# Designing a nanobody against DNA topoisomerase

The target is DNA topoisomerase (ATP-hydrolyzing).

Target sequence: MIQLFVAHRHEVLIRKTKYELQQAEKRAHILEGLIIALNNLDAVIELIRGSRTPEDARNGLINNFNLSEIQAKAILDLRLQKLTGLEMDKN

Starting nanobody, numbered sequentially like the target: QVQLQESGGGLEQPGGSLRLSCATSGVTGDIDAMGWYRQAPGKQRELVATFLSDGRTNYADFVEGRFTISRDNAKNTVYLQMNGLRPEDTAVYYCHALLLDEEHEDYDLYWGQGTQVTVSS

Structure prediction before any mutation:
């Protein structure tokens, strides 16, 4: 009884920890892509403005900056409208 | 409301040092990255340094080991120690912060008002 209860709790803890690690890795991967965009901010804005569709912008970001699809999506969803103290081009 | 406030700018001689600070207020969630941009008159903005929430740092190539970014974990305050200043470092320095909007699972980029750094010959 005690060994079975401990084994069940161990299995549940392992599954939760693996999920949390996967979410942290995904967040870190997305953040790496956002940092690439910040390093090339004006070029990224120009590419997005020059694209005819969201799909063209996504593919351009992937190809020109060596980004994954998830990273390119995060850049397109980035909200610059919450800027304080600095006027920037809307995107 | 999130606000970023820079301080520590000023006039310095070549080879001198300055320490910039950026304080945050109104933050209710995690800040995933903080850092510094700079913009000289007539030039494009350029990233200077970034401090990630996991402790990793990134620097632009032009920094060449002269600047150090650091963070006070307790205050969500980021610093830029600028050593070996050169006339080409003259610019307005802007703090920025990248925050995850947990409700929409999107990132928001916030900027401060800037602090002037002038390095005279």
């Amino acid at each position: 009884m005690i060994q079975l209860f401990v084994a069940h709790r161990h299995e549940v803890l392992i599954r939760k920890t693996k999920y949390e690690l996967q979410q942290a890795e995904k967040r870190a991967h997305i953040l790496e892509g956002l940092i690439i965009a910040l390093n090339n901010l004006d070029a990224v804005i120009e590419l997005i403005r020059g694209s005819r569709t969201p799909e063209d912008a996504r593919n351009g970001l992937i190809n020109n900056f060596n980004l994954s699809e998830i990273q390119a999506k995060a850049i397109l969803d980035l909200r610059l409208q919450k800027l304080t103290g600095l006027e920037m081009d809307k995107n | 409301q999130v606000q970023l406030q820079e301080s520590g700018g000023g006039l310095e001689q070549p080879g001198g040092s300055l320490r910039l600070s950026c304080a945050t207020s109104g933050v209710t969630g995690d800040i995933d990255a903080m850092g510094w941009y700079r913009q000289a008159p007539g030039k494009q903005r350029e990233l200077v340094a970034t401090f990630l929430s996991d402790g990793r740092t990134n620097y632009a190539d032009f920094v060449e080991g002269r600047f150090t970014i650091s963070r006070d974990n307790a205050k969500n305050t980021v610093y830029l120690q600028m050593n070996g200043l050169r006339p080409e470092d003259t610019a307005v320095y802007y703090c920025h912060a990248l925050l995850l909007d947990e409700e929409h699972e999107d990132y928001d980029l916030y900027w401060g008002q800037g602090t002037q750094v002038t390095v005279s010959s």

Everything said here about structure and binding comes from computational prediction, not measurement.

## CDR3 and the neighbouring loops

L98Q/D106S/L109F/Y110F is predicted to weaken binding greatly relative to the starting design, which remains the current lead. In the lead, binder Leu98 packs on target Leu34, while binder Leu109 lies against target Leu38 and Leu80. The mutant has no reliable bound pose. Disturbing both leucines may be costly, but the four mutations cannot be judged separately.

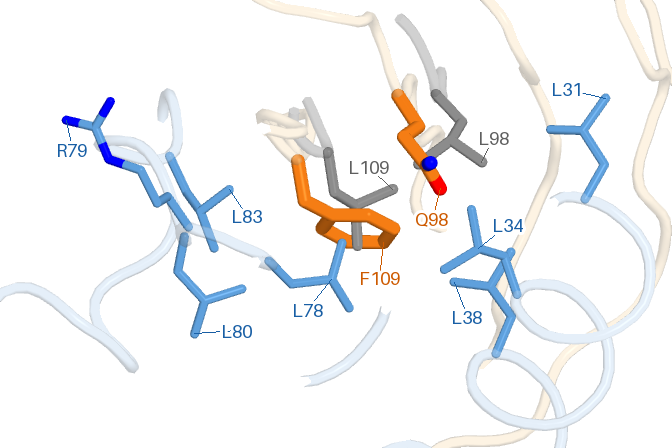
L109F and L98Q near target Leu34, Leu38 and Leu80, with old side chains gray, new ones orange and target residues blue. Here and below, any dashes link polar atoms that lie close in one sampled model; the text follows the consensus of the predictions, so the two can differ.

Bearing D32P/L109V, the binder is expected to bind less strongly. Proline in CDR1 keeps the contact with target Leu31 but cannot replace binder Asp32's salt bridge to target Arg27. The shorter Val109 reaches only target Leu38. The pose shifts, and binder residues 107 and 109 both lose their backbone hydrogen bonds to target Arg79.

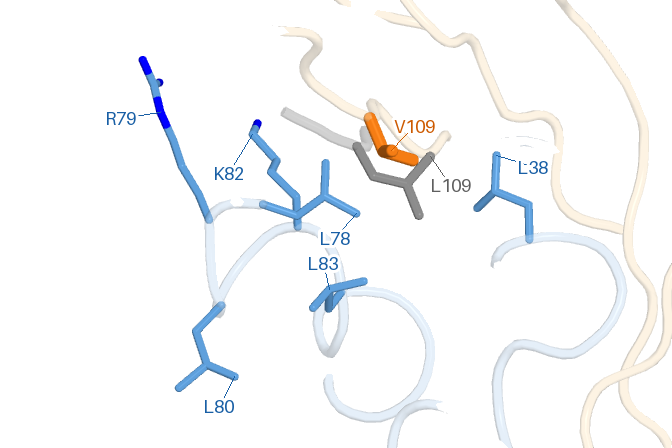
L109V beside target Leu38, Arg79 and Leu80.

L52F/L98V/D108N/Y110L on the binder: predicted binding down versus the current lead. The mutations reshape side chains that touch target Ile35, Leu34 and Lys82, and remove the charge with which binder Asp108 pairs with target Arg79 and Lys82. No dependable pose emerges to show which change matters.

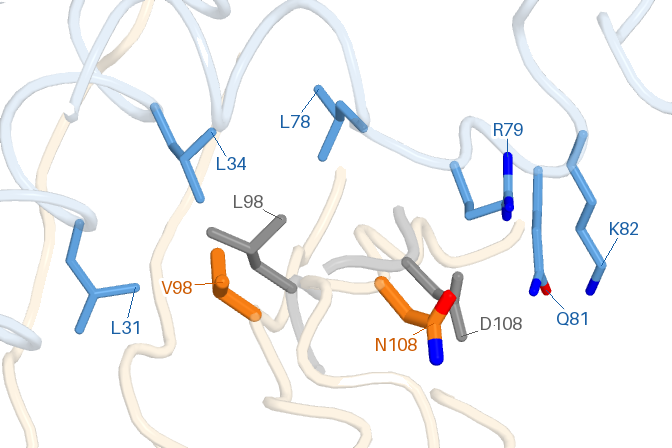
D108N and L98V with target Leu34, Arg79 and Lys82.

L100Y/Y107W improves predicted binding and becomes the current lead. Binder Leu100 only grazes target Arg27, whereas Tyr100 packs against it. Binder Trp107 keeps the tyrosine's contacts with target Ile30 and Leu34 and also reaches Arg27, although the backbone hydrogen bond to Arg79 drops out. Aromatic rings lie well against arginine's flat guanidinium group, so better coverage of Arg27 plausibly explains the pair's gain.

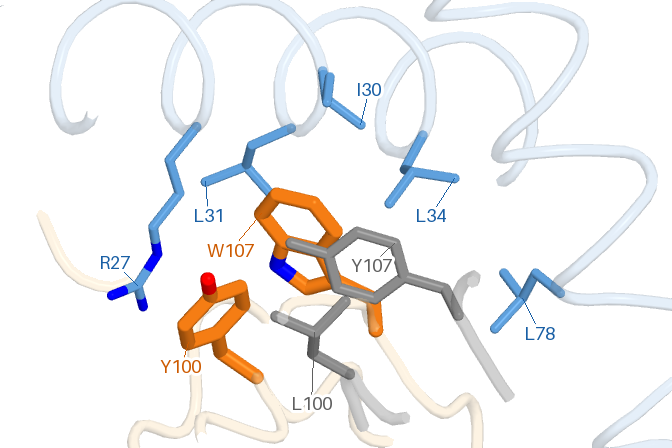
Y107W and L100Y around target Arg27, Ile30 and Leu34.

With N58R/L109F added to this lead, the binder is predicted to hold the target less strongly. Binder residue 58 stays peripheral, brushing target Ile35 instead of Asn39. Phe109 retains the leucine's current contacts, target Leu38 and Leu78, and adds Leu83. The contacts do not explain the decline, but they show that touching more residues need not help.

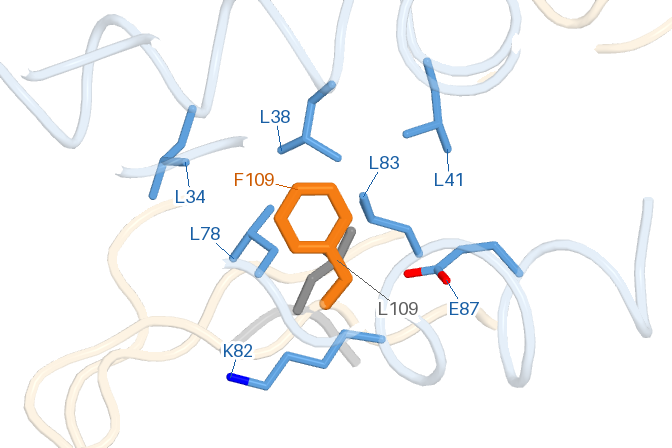
L109F among target Leu38, Leu78 and Leu83.

## Contacts along the target's helical surface

D30F/L52Y on the binder: computed binding falls below the current lead. Binder Asp30 forms a salt bridge with target Arg27, which Phe30 hardly reaches. In CDR2, Tyr52 packs on target Ile35 just as the leucine does. The lost charge pair is a likely cost, and the added bulk brings no new partner.

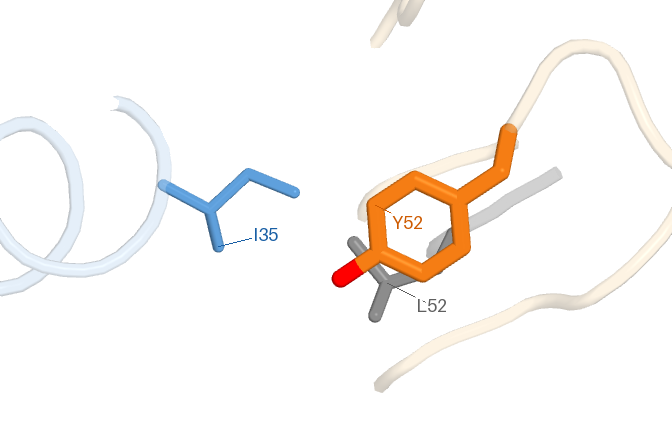
L52Y next to target Ile35.

D30E/L52W also weakens predicted binding. Here binder Glu30 preserves the salt bridge to target Arg27, and Trp52 spans target Leu31 and Ile35. No contact is visibly lost. Together with the previous mutant, this suggests that a large ring suits position 52 poorly, though the longer acid at 30 could also contribute.

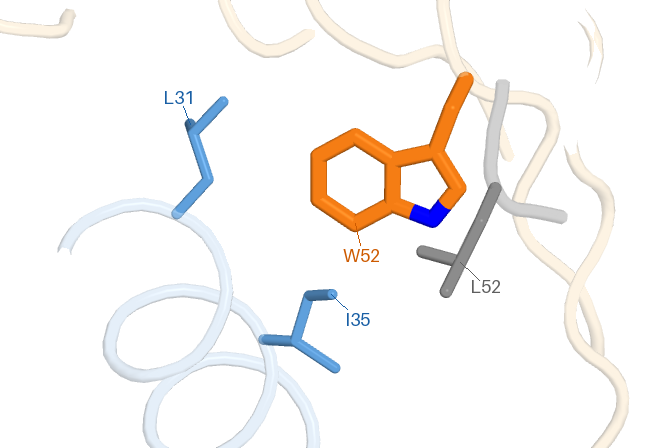
L52W alongside target Leu31 and Ile35.

Carrying H96M/L109E, the binder is expected to bind far less strongly, and no trustworthy complex is found. Binder His96 makes only marginal contact with target Leu38, but Leu109 sits against both Leu38 and Leu78. A carboxylate there would give up water without gaining a charged partner from either leucine, making L109E the likelier culprit.

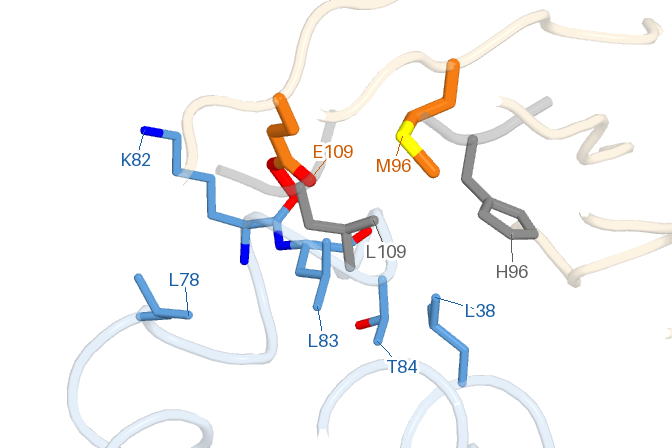
L109E and H96M near target Leu38 and Leu78.

D30V/D32K/L52E/Y100G on the binder: predicted binding sharply down versus the current lead. The mutant cannot be placed on the target with confidence. It removes both acids that pair with target Arg27, makes one of them positive, and deletes the ring that covers that arginine. It also puts a charge where binder Leu52 meets hydrophobic target Ile35. Any of these could hurt.

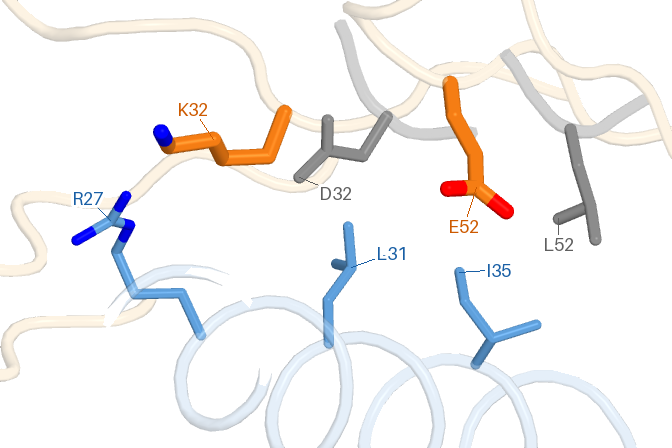
D32K and L52E with target Arg27, Leu31 and Ile35.

## CDR2, CDR1 and the target's strand

L52V/N58L/H104Y/D108S strengthens modelled binding, and all four mutations carry forward in the current lead. Binder Val52 maintains packing on target Ile35 with a smaller side chain. Leu58 only skims Ile35, and residue 104 has no steady contact before or after. Ser108 trades the aspartate's salt bridge with target Lys82 for a hydrogen bond to Arg79.

Meanwhile, binder framework residue Trp111 leaves target Leu41, packs on Leu80 and Lys82, and forms a backbone hydrogen bond with Gln81. Closer pairing with this strand may underlie the gain, which cannot be assigned to any one mutation.

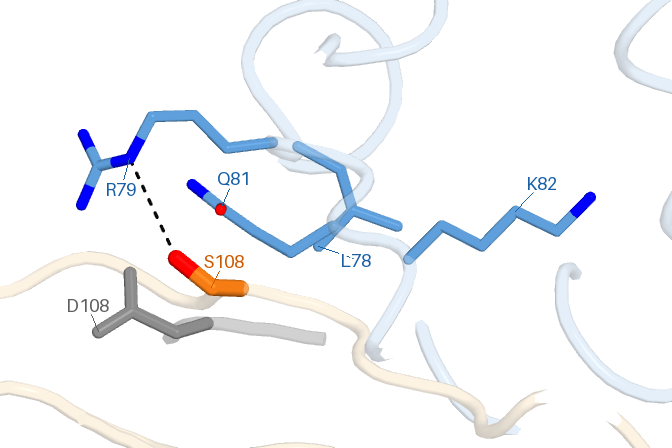
D108S beside target Arg79, Gln81 and Lys82.

Bearing D32E/L99I, the binder is predicted to bind more strongly, and this mutant takes over as the current lead. Binder Glu32 has the same partners as the aspartate, forming a salt bridge with target Arg27 and packing on Leu31. Residue 99 has no stable target contact in either form. Binder Trp107 now also touches target Leu31, so the pair may subtly reposition the loops.

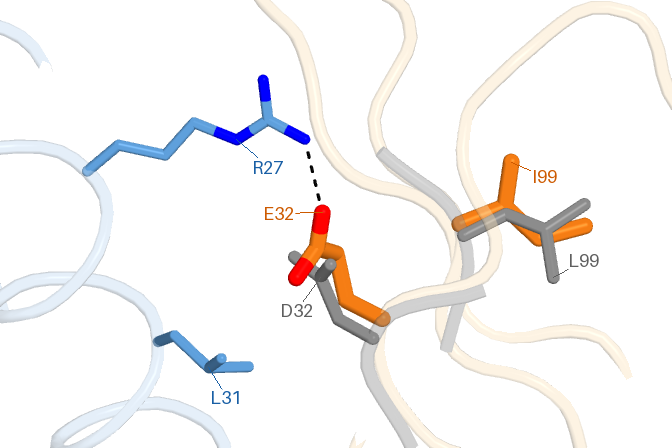
D32E and L99I with target Arg27 and Leu31.

## CDR3 between helix and strand

W107F/Y110D on the binder: expected binding down against the current lead. Binder Trp107 covers target Arg27, Ile30, Leu31 and Leu34, and in this lead its backbone again hydrogen-bonds to Arg79. The smaller Phe107 keeps only Ile30 and Leu34. Binder Tyr110 hydrogen-bonds to target Gln81 and packs on Gln81 and Leu83, whereas Asp110 just rests against Lys82. Losses on both helix and strand probably account for the decline.

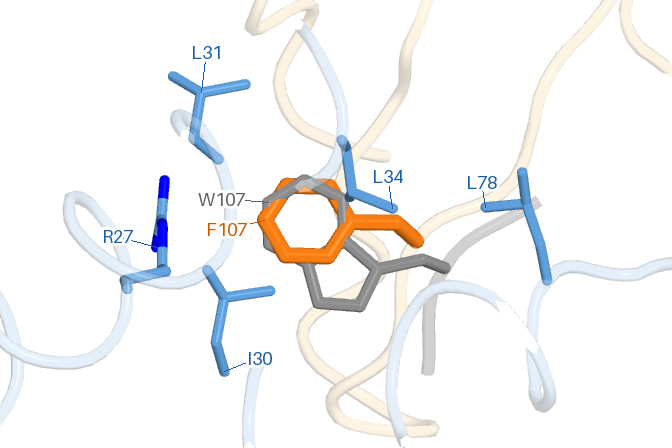
W107F facing target Arg27, Ile30, Leu31 and Leu34.

E32Q/D106Y/L109T/Y110N reduces predicted binding. Binder Gln32 loses the salt bridge to target Arg27, and Tyr106 loses the one Asp106 now makes with target Arg79. Binder Leu109 packs on target Leu38, Leu78 and Leu80, with backbone hydrogen bonds to Arg79 and Gln81. Thr109 touches only Lys82, which Asn110 also grazes. Even binder framework Arg45 lets go of target Asp42, so the disruption spreads beyond the mutated sites.

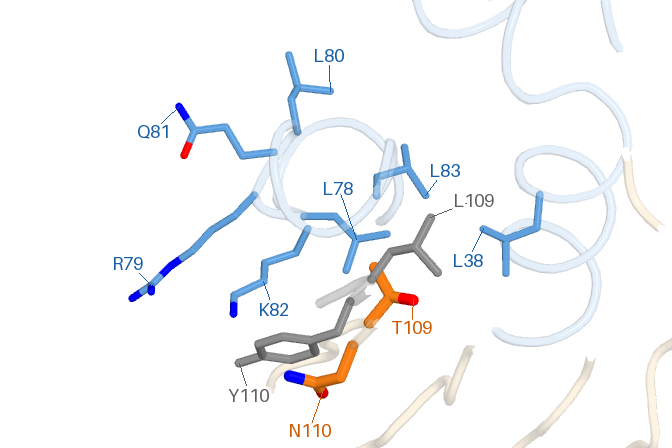
L109T and Y110N near target Leu38, Leu78, Leu80, Gln81 and Lys82.

With R56E/L98I/Y100T/W107I, the binder is modelled as binding much less strongly, with no credible pose. Binder Arg56 forms a salt bridge with target Glu32, so reversing its charge probably turns attraction into repulsion. The mutant also removes both rings from target Arg27 and reshapes the side chain against target Leu34. Their separate costs are unknown.

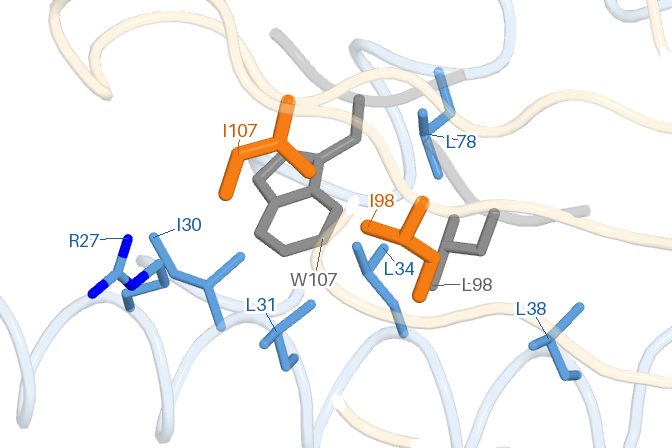
W107I and L98I near target Arg27, Ile30, Leu31 and Leu34.

## Around target Arg27 and Ile35

V52T/E102D on the binder: predicted binding lower than the current lead's. Binder Thr52 still packs on target Ile35, and residue 102 stays at the fringe of target Arg27, so the contacts offer no clear explanation. Threonine resembles valine with a hydroxyl replacing one methyl, and that polarity may suit the isoleucine less well.

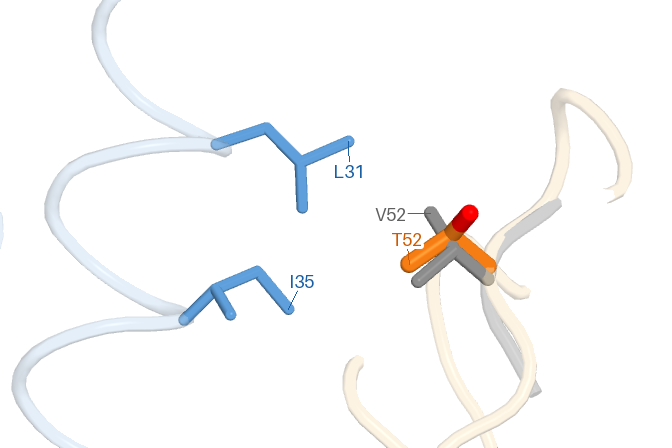
V52T beside target Leu31 and Ile35.

S53L/Y100R is computed to weaken binding. Binder Leu53 loses the serine's faint contact with target Leu31. Binder Arg100 packs on target Arg27 as the tyrosine does, but brings two positive charges together. Repulsion is a plausible cause, since a neutral ring covers the same residue without that cost.

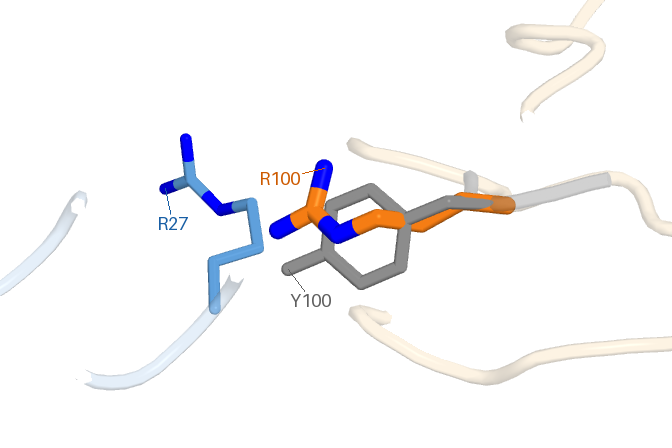
Y100R next to target Arg27.

Bearing D30F/L98F, the binder is predicted to bind far less strongly. Binder Phe30 again forfeits the salt bridge to target Arg27. Phe98 extends the leucine's contact with target Leu34 to Leu31, Ile35 and Leu38. However, binder Tyr37 loses its hydrogen bond to the backbone of target Leu38 and its packing on Leu41, and binder Arg45 loses a backbone hydrogen bond to target Asp42. The larger ring may wedge the framework away from the helix.

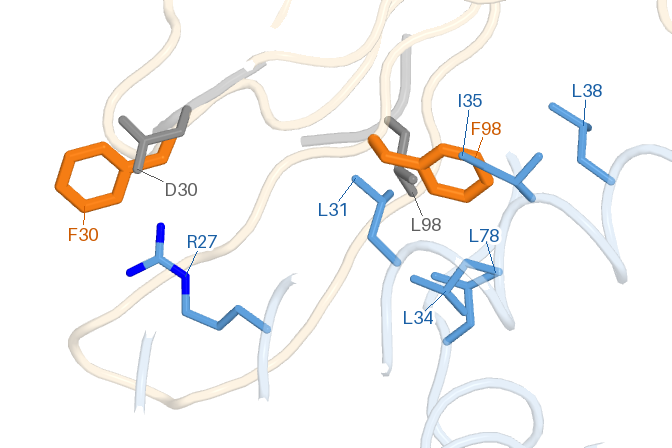
L98F and D30F with target Arg27, Leu31, Leu34, Ile35 and Leu38.

## The resulting interface

The best design overall combines D32E/L52V/N58L/L99I/L100Y/H104Y/Y107W/D108S. It is predicted to bind far better than the starting nanobody, although confidence in its modelled interface is only moderate.

Final sequence: QVQLQESGGGLEQPGGSLRLSCATSGVTGDIEAMGWYRQAPGKQRELVATFVSDGRTLYADFVEGRFTISRDNAKNTVYLQMNGLRPEDTAVYYCHALIYDEEYEDWSLYWGQGTQVTVSS

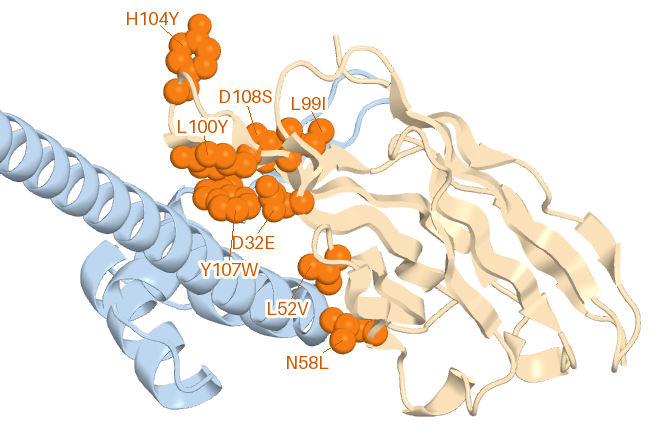
The whole final complex, with the target pale blue, the binder pale orange and side chains that differ from the start as orange spheres.

Because the mutations come in groups, preferences at single positions are inferences. Around target Arg27, the predictions favor acids at binder positions 30 and 32, with Tyr100 and Trp107 supplying aromatic cover. On the hydrophobic helical surface, they favor Trp107 across target Ile30, Leu31 and Leu34, leucine at 98 against Leu34, and a compact nonpolar residue such as valine at 52 against Ile35.

Along the target's strand, the predictions favor keeping binder Leu109, which joins side-chain packing to backbone pairing; every mutant that replaces it fares worse. Binder Tyr110 and Trp111 extend that contact, and position 108 need not be acidic. The best design also retains binder Tyr37 against target Leu38 and Leu41, and salt bridges from binder Arg45, Arg56 and Asp106 to target Asp42, Glu32 and Arg79, respectively.

The predictions disfavor positive charge near target Arg27, loss of the acids that pair with it, polar replacements at binder positions 52 and 109, and large rings at 52, 98 or 109, even when those rings touch more of the target.